The target is a Holliday junction resolvase, an enzyme that cuts the four-way DNA junctions formed during recombination; the chain shown may be one domain of it. The binder is an antibody Fv, made of a heavy chain (HC) and a light chain (LC). Residues are numbered sequentially along each chain as shown, not by an antibody scheme.

Target sequence: MNSREKGKRGERQLANILKEYGYEARRNQQYCGANGDADVVGLPGVHIECKWVEKLNLDSAMEQAIRDAKEGEIPAVFHKKNKREWYVTLRLKHFMKIYEVFEKFLRR

Starting binder sequence: VH: EVQLVESGGGLVQPGGSLRLSCVASGLTLSGQRMSWVRQAPGKGLEWVSAIIGKRGKTYYSDSVKGRFTISRDSSMNTLYLQMDSLRVEDTAVYFCARLELYIDADTDSLVLYFDYWGQGTLVTVSS VL: QSVVTQPPSVSAAPGQKVTISCSGGSFITGDNAVSWYQQLPGTAPKLLIYDNSKRPSGIPDRFSGSKSGTSATLDITGLQTGDEADYYCGTRGGSPGSYVFGGGTKLTVL

Computed backbone of the complex, before any changes:
């Protein structure tokens, strides 16, 4: 599978996973409209950069996500290698915002 | 031990309504992927409807869309199927089932399967 | 509407082997894994195989599954009269949240 086809497969698989979590997610295949749109759309509050590559330049991918995220969105890189799990990378400040919400449920 | 127990089936005339219930124990329904699956007499399994995640997003097969409504009550840990405008072809045993999801790291495949099933409740739509 | 095809019936004597096929071009290709369900007479379906070839706890290894290309197979060896049942394959459906089953195969143990 060439890298362009693997990139499309990654976006499709991630969209399908998010759909099975109940989100109206899809691949963003438009070349018109807002430039810098996420690779996968439909996860509220998150700008998704989607990478299925064996050698990820994480800093570059994060810089792209940060540039392209709309006001109020959390920039996130969803990334995968062959035969490895999906991982999500976001900035520490955004993880802490999510964690503060999550921690409230831990105090039951 | 996980148990799913359906009830509410019965005999109803075409155009009528019926509400099915599925009480879960050993499993908290909130956040799960829950489905109704039906089986007409002498026929195979047919997926009918699903409710997914804590947000409760709902999905329907084309055969029931607009007539059936899936819902759940978290306080009662119960899944419902409201069936309106019933037709003879809706005659079936209706099962409540839980769908699991994961990504297989060895095959890079999306894996979806029903791991828990209820016993089913019979709905008969007849004049 | 299902386009996932199984033979309507198969049969063999006790102790023998059967193979049940599951074919569904647009559903069994690409990224989706296949599962198998056993339905004994008068009962609910039970998960038999998931992720093409994995067995849940309590399913003996004489049940095995595989997937190749656009088809999947369920193999049952050492047939017992208690294996007489309907068998269904299943996978992710064509629309969000949906699921598709094969048409089912009735196994008769002679």
């Amino acid at each position: 599978m060439n890298s362009r086809e693997k990139g499309k497969r990654g976006e499709r698989q991630l969209a399908n996973i998010l759909k099975e979590y109940g989100y109206e997610a899809r691949r963003n295949q438009q070349y018109c409209g807002a430039n810098g749109d996420a690779d996968v759309v439909g996860l509220p509050g998150v700008h998704i950069e989607c990478k299925w590559v064996e050698k990820l330049n994480l800093d570059s991918a994060m810089e792209q996500a940060i540039r392209d995220a709309k006001e109020g969105e959390i920039p996130a890189v969803f990334h995968k290698k062959n035969k490895r799990e999906w991982y999500v990378t976001l900035r520490l400040k955004h993880f802490m915002k999510i964690y503060e919400v999550f921690e409230k449920f831990l105090r039951r | 031990e996980v148990q799913l127990v359906e009830s509410g089936g019965g005999l109803v005339q075409p155009g009528g309504s019926l509400r099915l219930s599925c009480v879960a124990s050993g499993l908290t329904l909130s956040g799960q992927r829950m489905s109704w699956v039906r089986q007409a007499p002498g026929k195979g399994l047919e997926w009918v409807s699903a409710i997914i995640g804590k947000r409760g997003k709902t999905y329907y097969s084309d055969s029931v869309k607009g007539r059936f409504t899936i819902s759940r009550d978290s306080s009662m840990n119960t899944l419902y199927l409201q069936m309106d405008s019933l037709r003879v072809e809706d005659t079936a045993v209706y099962f409540c089932a839980r769908l699991e999801l994961y990504i297989d790291a060895d095959t890079d495949s999306l894996v979806l399967y029903f791991d828990y099933w209820g016993q089913g409740t019979l709905v008969t739509v007849s004049s | 509407q299902s386009v996932v095809t199984q033979p309507p019936s198969v049969s063999a004597a006790p102790g023998q082997k059967v193979t049940i096929s599951c074919s569904g071009g647009s559903f069994i290709t690409g990224d989706n894994a296949v599962s198998w369900y056993q339905q004994l007479p008068g009962t609910a379906p039970k998960l038999l195989i998931y992720d093409n070839s994995k067995r849940p706890s309590g399913i003996p290894d004489r049940f095995s599954g595989s997937k190749s290309g656009t088809s999947a197979t369920l193999d049952i060896t050492g047939l017992q009269t208690g294996d007489e049942a309907d068998y269904y394959c299943g996978t992710r459906g064509g629309s969000p949240g949906s699921y598709v089953f094969g048409g089912g195969t009735k196994l008769t143990v002679l």

The site is built mainly on a target helix that presents Arg9, Arg12, Gln13, Asn16, Ile17, Lys19, Glu20 and Tyr21. The chain then runs into a loop with Gly22, Tyr23 and Glu24. Beside these lie Trp52 and Lys80 on strands, and Pro44, Lys83, Arg84 and Glu85 in loops. It is a mixed surface: many charges, some polar groups, and a few greasy or aromatic patches such as Ile17 and Tyr21.

In the starting model, the long CDR-H3 of the heavy chain covers much of the helix. HC Leu101 and Leu112 touch target Glu20, HC Ile103 sits against target Ile17, and HC Asp108 pairs its negative charge with target Lys80. From CDR-H1, the HC Arg33 side chain hydrogen-bonds to the backbone of target Glu20. In CDR-H2, HC Ile52 rests on target Tyr21 and Gly22, while HC Lys57 forms a salt bridge with target Glu24. The light chain adds two more salt bridges, LC Asp31 to target Arg9 and LC Arg92 to target Glu20.

No laboratory test stands behind any of this: the structures and the effects on binding are all model predictions. Each step below makes one mutation in the parent sequence, meaning the best-ranked design so far.

## Step 1: HC leucine 110 to tyrosine

This mutation in CDR-H3 is predicted to bind worse, so the parent sequence stays as it is. In the parent, HC Leu110 only grazes target Asn16 and Ile17. The new tyrosine does more locally: it rests on target Asn16 and hydrogen-bonds to its side chain and to the backbone of target Gln13. Elsewhere, though, HC Asp108 loses its packing on target Lys80 and its hydrogen bond to the backbone of target Lys83, and HC Leu112 leaves target Glu20. The likely reading is that the larger side chain gains its contacts at its neighbours' expense.

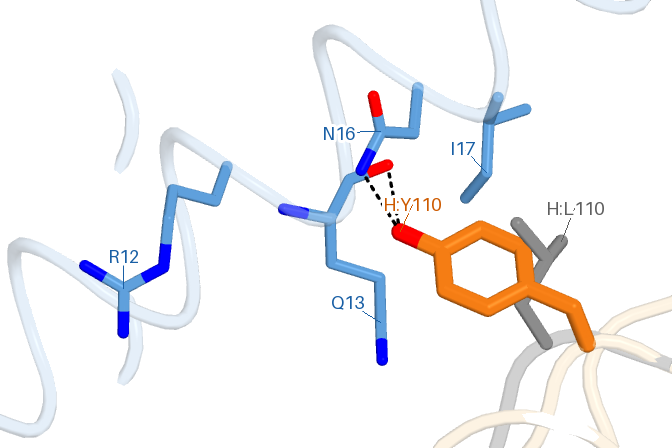
HC leucine 110 to tyrosine near target Gln13, Asn16 and Ile17, with the old side chain in gray, the new one in orange and the target's residues in blue. Dashes in these pictures mark polar contacts in a single prediction; the text follows the consensus of the predictions, so the two can differ.

## Step 2: HC aspartate 108 to tyrosine

Computed binding is about level with the parent sequence, which is kept. HC Asp108, also in CDR-H3, has a salt bridge with target Lys80. Tyrosine carries no such charge, so that bridge goes, but it still packs on target Trp52 and Lys80 and keeps the hydrogen bonds to target Gln13 and the backbone of target Lys83. Around it, HC Leu101 gains target Tyr21 and HC Leu110 gains target Asn16, while HC Arg55 and LC Arg92 lose contacts. The gains and losses may roughly cancel.

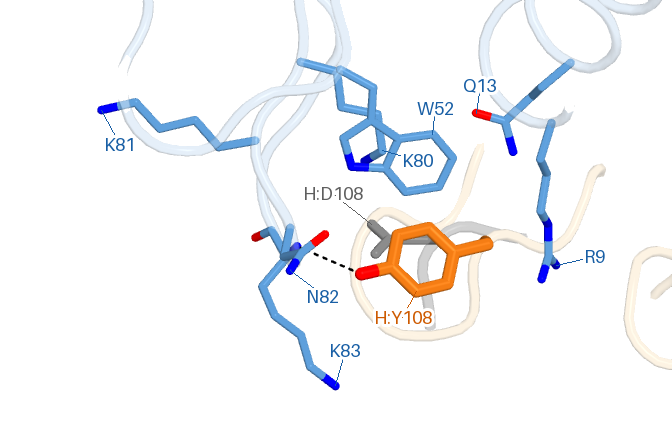
HC aspartate 108 to tyrosine, beside target Trp52, Lys80 and Lys83.

## Step 3: HC leucine 101 to phenylalanine

The modelled interaction gets stronger, and phenylalanine 101 is carried forward into the parent sequence. HC Leu101 touches only target Glu20. The larger, aromatic phenylalanine keeps that contact and adds target Ile17, a greasy partner that suits it. HC Leu110 also settles onto target Asn16, whereas HC Leu112 and LC Arg92 give up their packing on target Glu20. The added nonpolar contact with Ile17 is a plausible reason for the improvement.

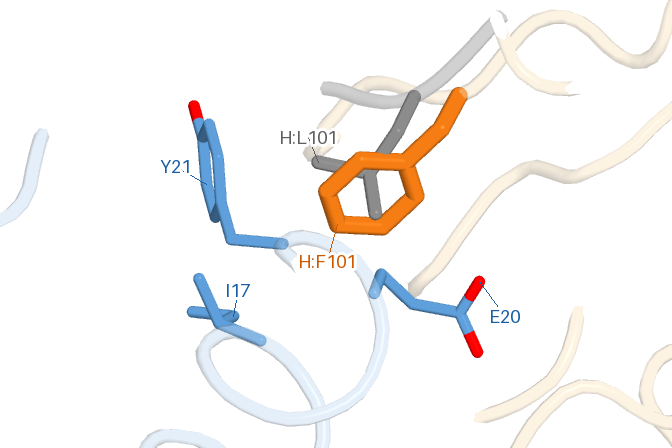
HC leucine 101 to phenylalanine, facing target Ile17 and Glu20.

## Step 4: HC leucine 110 to tyrosine

With phenylalanine 101 now in place, the mutation from step 1 returns, and this time it ranks higher. Tyrosine 110 joins the parent sequence. The leucine it replaces already packs on target Gln13 and Asn16; the tyrosine holds both and adds a hydrogen bond to Asn16. HC Ile103 also picks up target Gln13. The cost falls on LC Arg92, which loses its contacts with target Asn16 and its salt bridge with target Glu20.

Tyrosine offers both an aromatic ring and a polar group, which probably suits this polar stretch of helix. Its opposite result in step 1 suggests that the benefit depends on what occupies position 101.

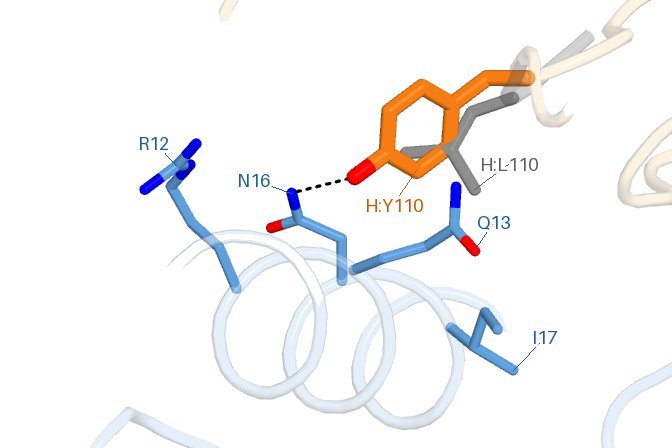
HC leucine 110 to tyrosine in the phenylalanine 101 background, with target Gln13 and Asn16.

## Step 5: HC aspartate 108 to tyrosine

Here the mutation from step 2 is predicted to bind far worse, and the parent sequence keeps its aspartate. The local change is the same as before: the salt bridge with target Lys80 disappears, while packing on target Trp52 and Lys80 and both hydrogen bonds remain. The one other listed loss is the contact between HC Tyr110 and target Gln13.

Losing a negative charge beside a lysine is an understandable cost, but step 2 paid it too without ranking lower. The contacts therefore do not fully explain the size of this drop.

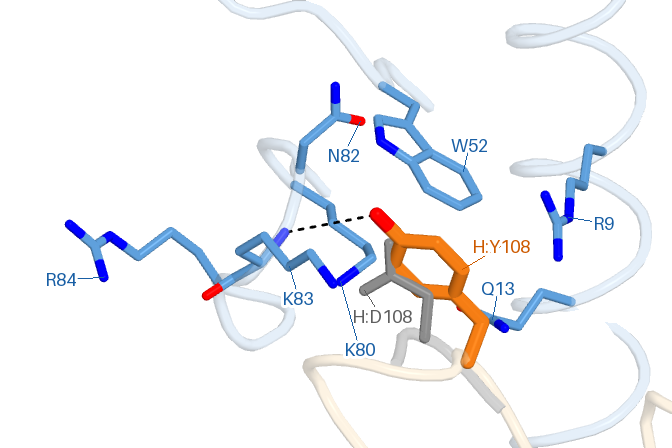
HC aspartate 108 to tyrosine in the newer background, near target Trp52, Lys80 and Lys83.

## Step 6: HC phenylalanine 101 to aspartate

Computed binding goes down, and the parent sequence is unchanged. Phenylalanine 101 packs on target Ile17 and Glu20. Aspartate gives up both contacts and instead forms a salt bridge with target Lys19, while lying close to target Glu24, which has the same negative charge. The whole binder is also placed differently, so the comparison is not purely local. A small charged group is probably a poor stand-in for an aromatic one beside Ile17.

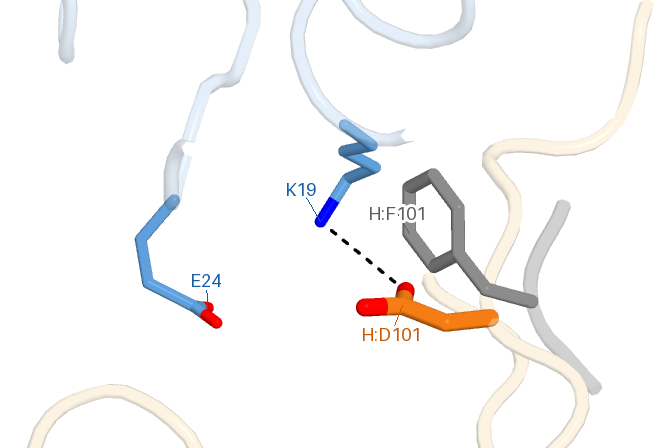
HC phenylalanine 101 to aspartate, with target Lys19 and Glu24 and the old binder laid onto the new pose.

## Step 7: HC isoleucine 52 to leucine

This CDR-H2 mutation makes next to no difference to the predicted binding, and the parent sequence keeps isoleucine. HC Ile52 packs on target Glu20, Tyr21 and Gly22; the leucine keeps only Glu20. The two side chains are alike in size and greasiness, which may be why the swap is tolerated despite the shorter contact list.

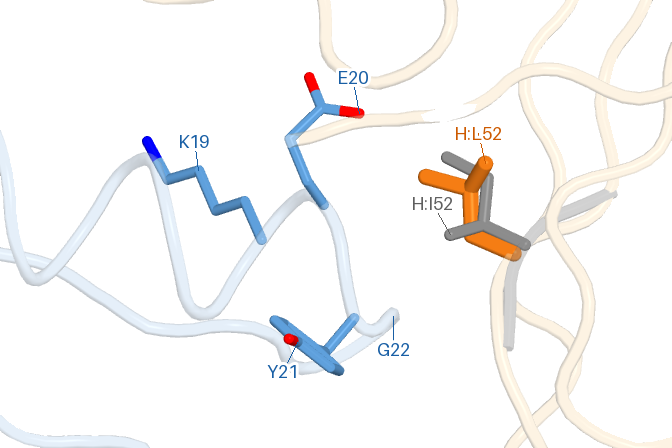
HC isoleucine 52 to leucine, near target Glu20, Tyr21 and Gly22.

## Step 8: HC phenylalanine 101 to tryptophan

The tryptophan variant ranks lower, so phenylalanine stays in the parent sequence. On its own account tryptophan looks generous, since it keeps target Ile17 and Glu20 and adds Tyr21. Its surroundings shift, however. HC Arg33 loses its hydrogen bond to the backbone of target Glu20, HC Ile52 loses Tyr21, and HC Tyr110 loses Gln13, while a few new contacts appear elsewhere. Tryptophan is bulkier than phenylalanine, and the extra size may disturb its neighbours more than the added contact repays.

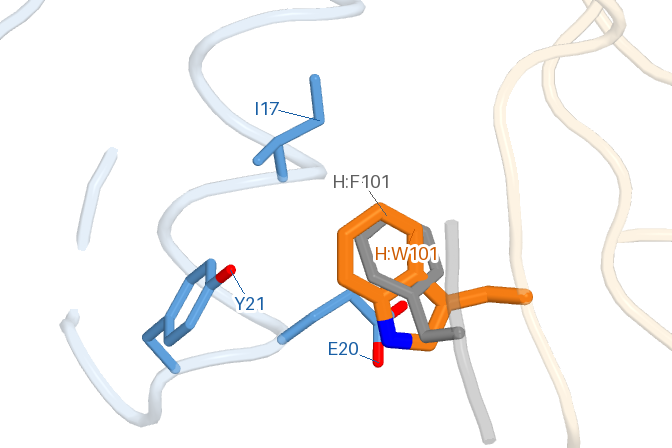
HC phenylalanine 101 to tryptophan, against target Ile17, Glu20 and Tyr21.

## Step 9: LC glycine 97 to aspartate

In CDR-L3, this mutation is predicted to bind far worse and is not kept. In the parent sequence, the backbone of LC Gly97 hydrogen-bonds to target Glu20. With aspartate, the model gives no placement reliable enough to compare contacts. A likely problem is charge: aspartate brings a negative group to a spot next to a glutamate.

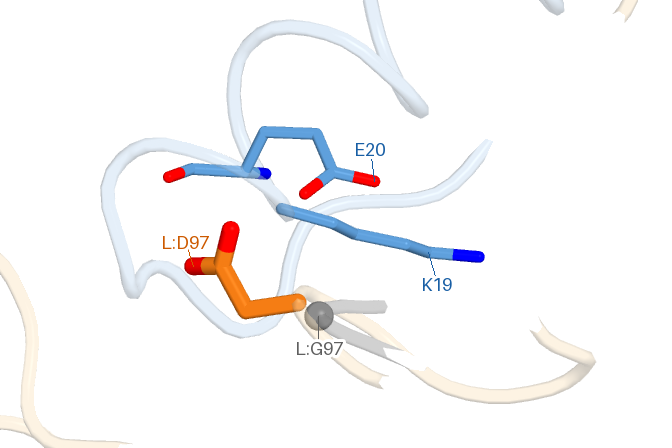
LC glycine 97 to aspartate, close to target Lys19 and Glu20.

## Step 10: HC tyrosine 110 to phenylalanine

The predicted binding hardly moves, and tyrosine remains in the parent sequence. Phenylalanine lacks the hydroxyl group, so the hydrogen bond to target Asn16 is gone. It still packs on target Gln13 and Asn16, and now reaches Ile17 and Glu20 as well. Nearby, LC Arg92 regains its salt bridge with Glu20, while HC Ile103 loses Gln13. The extra packing may make up for the missing hydrogen bond, which would make the aromatic ring the more important feature here.

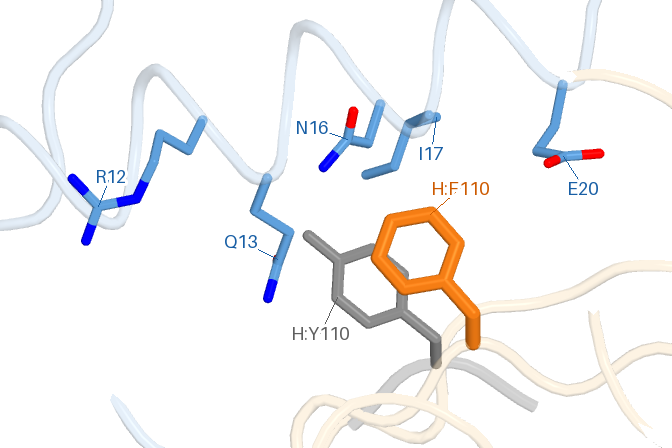
HC tyrosine 110 to phenylalanine, with target Gln13, Asn16, Ile17 and Glu20.

## Step 11: LC arginine 92 to tyrosine

The modelled interaction becomes far weaker, and the parent sequence retains arginine. The contacts offer little explanation. By this stage LC Arg92 has only a slight contact with target Asn16, and the tyrosine has an equally slight one with target Glu20. The model penalizes the loss of this arginine heavily, but the reason is not visible at the interface.

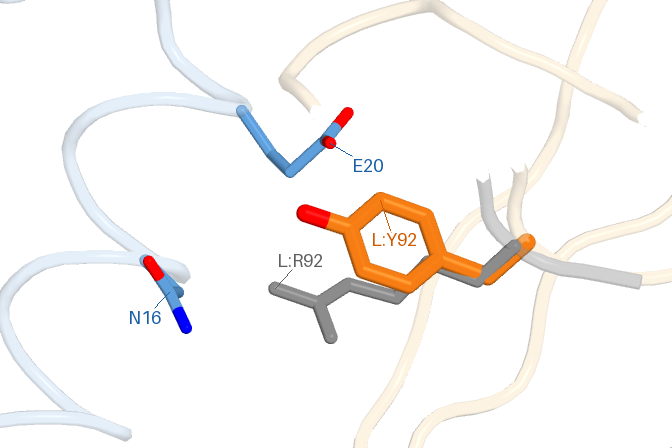
LC arginine 92 to tyrosine, near target Asn16 and Glu20.

## Step 12: HC isoleucine 103 to valine

This mutation is predicted to bind better, and valine 103 enters the parent sequence. Isoleucine and valine pack on the same two residues, target Gln13 and Ile17. Valine is slightly smaller but just as nonpolar, so the position keeps its character. The listed contacts do not show where the gain comes from.

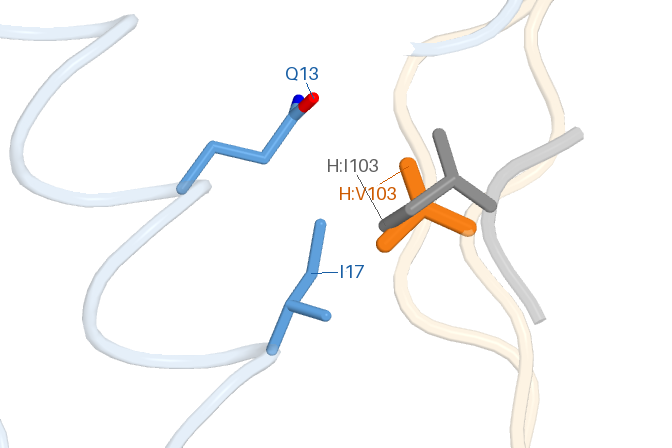
HC isoleucine 103 to valine, against target Gln13 and Ile17.

## Step 13: HC valine 103 to alanine

Trimming the same side chain further sends computed binding sharply down, so valine stays. Alanine loses target Gln13 and retains only a marginal contact with Ile17. The backbone hydrogen bond from LC Gly97 to target Glu20 also goes. HC Asp108 gains backbone hydrogen bonds to target Arg9 and Gln13, along with packing on Lys80, but these do not rescue the ranking. Alanine is probably too small to cover Ile17.

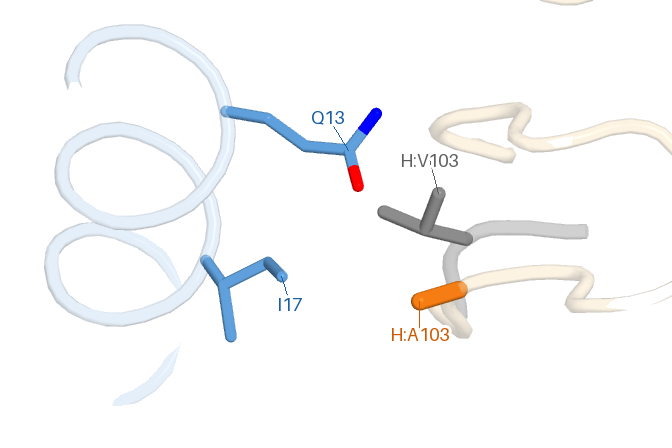
HC valine 103 to alanine, with target Gln13 and Ile17.

## Step 14: HC tyrosine 110 to arginine

The arginine variant ranks far lower, and the parent sequence keeps tyrosine. Tyrosine 110 packs on target Gln13 and Asn16 and hydrogen-bonds to Asn16. For arginine, the model cannot settle on a trustworthy arrangement, so there are no new contacts to weigh. Arginine replaces an aromatic ring with a flexible positive charge, and neither Gln13 nor Asn16 carries a negative charge to pair with it, which may be why it fits poorly.

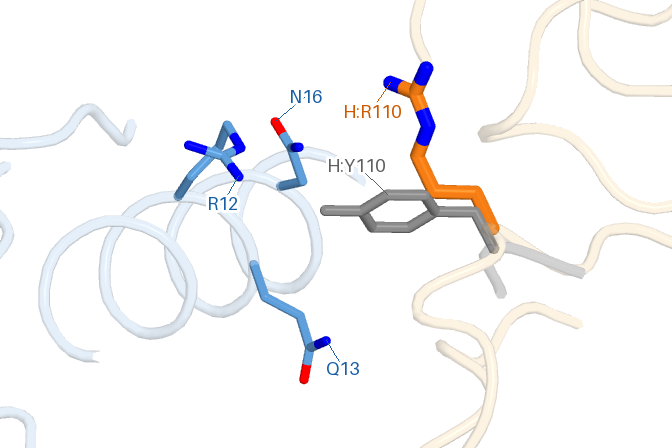
HC tyrosine 110 to arginine, beside target Arg12, Gln13 and Asn16.

## Step 15: HC isoleucine 52 to leucine

Repeated with valine 103 in the parent sequence, the mutation from step 7 again leaves predicted binding essentially unchanged, and isoleucine is kept. The contacts repeat as well: isoleucine packs on target Glu20, Tyr21 and Gly22, and leucine on Glu20 alone. The likeness of the two side chains remains the simplest explanation.

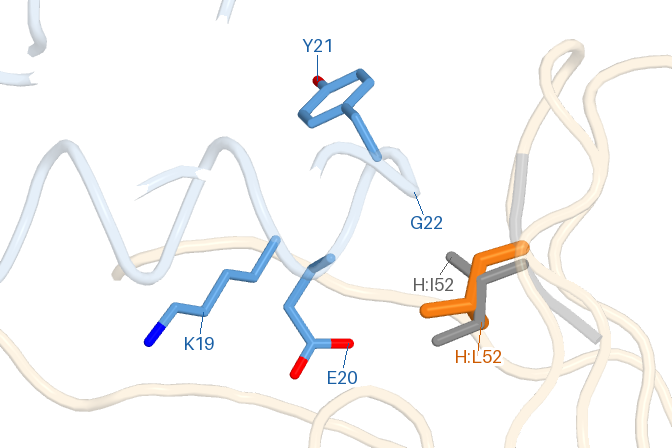
HC isoleucine 52 to leucine in the valine 103 background, near target Glu20, Tyr21 and Gly22.

## Step 16: HC phenylalanine 101 to aspartate

The mutation from step 6, now made beside valine 103, is predicted to bind far worse, and phenylalanine stays. This time the model finds no dependable position for the variant, so even the salt bridge with target Lys19 seen earlier cannot be counted on. As before, a likely cause is the loss of a large nonpolar group that rests on target Ile17 and Glu20.

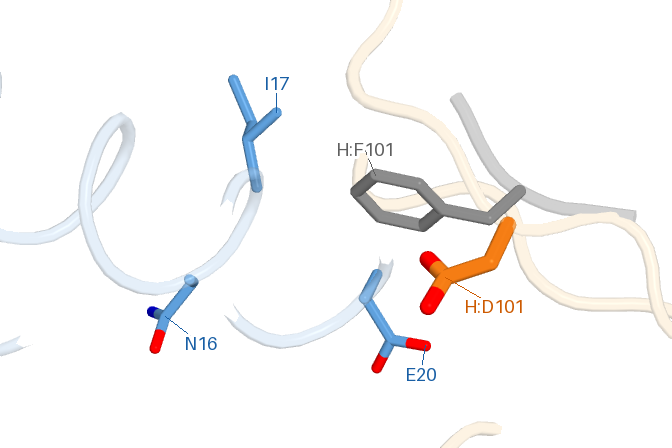
HC phenylalanine 101 to aspartate, near target Ile17 and Glu20, with the variant laid onto the earlier design's pose.

## Step 17: HC arginine 33 to tryptophan

This CDR-H1 mutation makes the modelled interaction far weaker, and the parent sequence keeps arginine. The side chain of HC Arg33 hydrogen-bonds to the backbone of target Glu20. No credible placement emerges for the tryptophan, so its contacts are unknown. Tryptophan is bulky and uncharged, and probably cannot replace what the arginine does there.

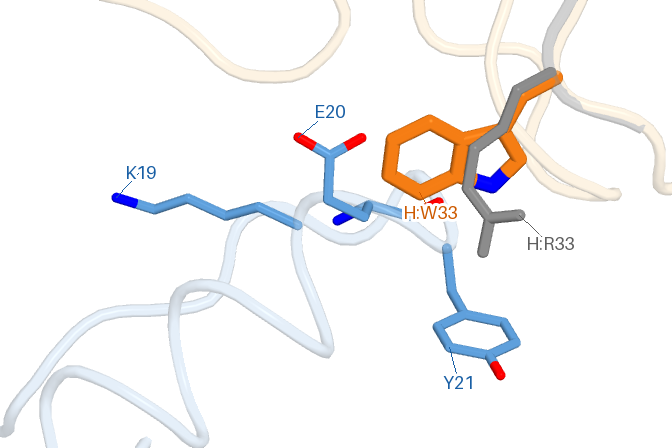
HC arginine 33 to tryptophan, near target Glu20 and Tyr21, with the variant laid onto the earlier design's pose.

## The resulting design

The best-ranked design is the parent sequence left after step 12. It carries three heavy-chain mutations: leucine 101 to phenylalanine, isoleucine 103 to valine and leucine 110 to tyrosine. It is predicted to bind far better than the starting binder, although the model is only moderately confident in its interface.

Final binder sequence: VH: EVQLVESGGGLVQPGGSLRLSCVASGLTLSGQRMSWVRQAPGKGLEWVSAIIGKRGKTYYSDSVKGRFTISRDSSMNTLYLQMDSLRVEDTAVYFCARLEFYVDADTDSYVLYFDYWGQGTLVTVSS VL: QSVVTQPPSVSAAPGQKVTISCSGGSFITGDNAVSWYQQLPGTAPKLLIYDNSKRPSGIPDRFSGSKSGTSATLDITGLQTGDEADYYCGTRGGSPGSYVFGGGTKLTVL

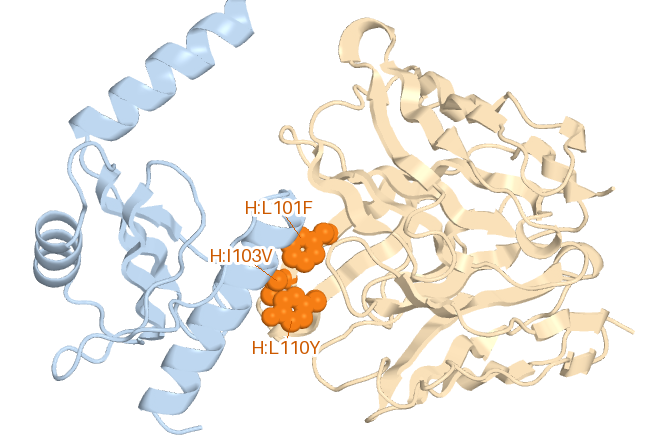
The whole final complex, with the target in pale blue, the binder in pale orange and the three changed side chains as orange spheres.

## What this target wants from a binder

The predictions favor a CDR-H3 that lays medium-to-large, mostly nonpolar side chains along the target helix. At HC 101, facing target Ile17 and Glu20, phenylalanine ranks above leucine and tryptophan, and aspartate falls short in both backgrounds. At HC 103, against Gln13 and Ile17, valine edges out isoleucine, while alanine is far too little.

HC 110, over Gln13 and Asn16, favors an aromatic residue once phenylalanine 101 is present. Tyrosine and phenylalanine then rank alike, so the hydrogen bond to Asn16 looks optional; arginine is best avoided. With leucine at 101, tyrosine 110 ranks lower, a reminder that these positions should be judged together.

At HC 108, aspartate is the safer choice near target Lys80, though its advantage over tyrosine appears only in the later background. Around target Glu20, the predictions favor keeping HC Arg33, LC Arg92 and LC Gly97, even though the contacts leave the role of Arg92 unclear. At HC 52, isoleucine and leucine serve equally well.

The salt bridges from HC Lys57 to target Glu24 and from LC Asp31 to target Arg9 persist in the final model, but no mutation tests them. They are sensible to keep, not proven to matter. Above all, the predictions advise against judging a mutation by its own new contacts alone: tryptophan 101 gains one and still ranks lower, as its neighbours lose theirs.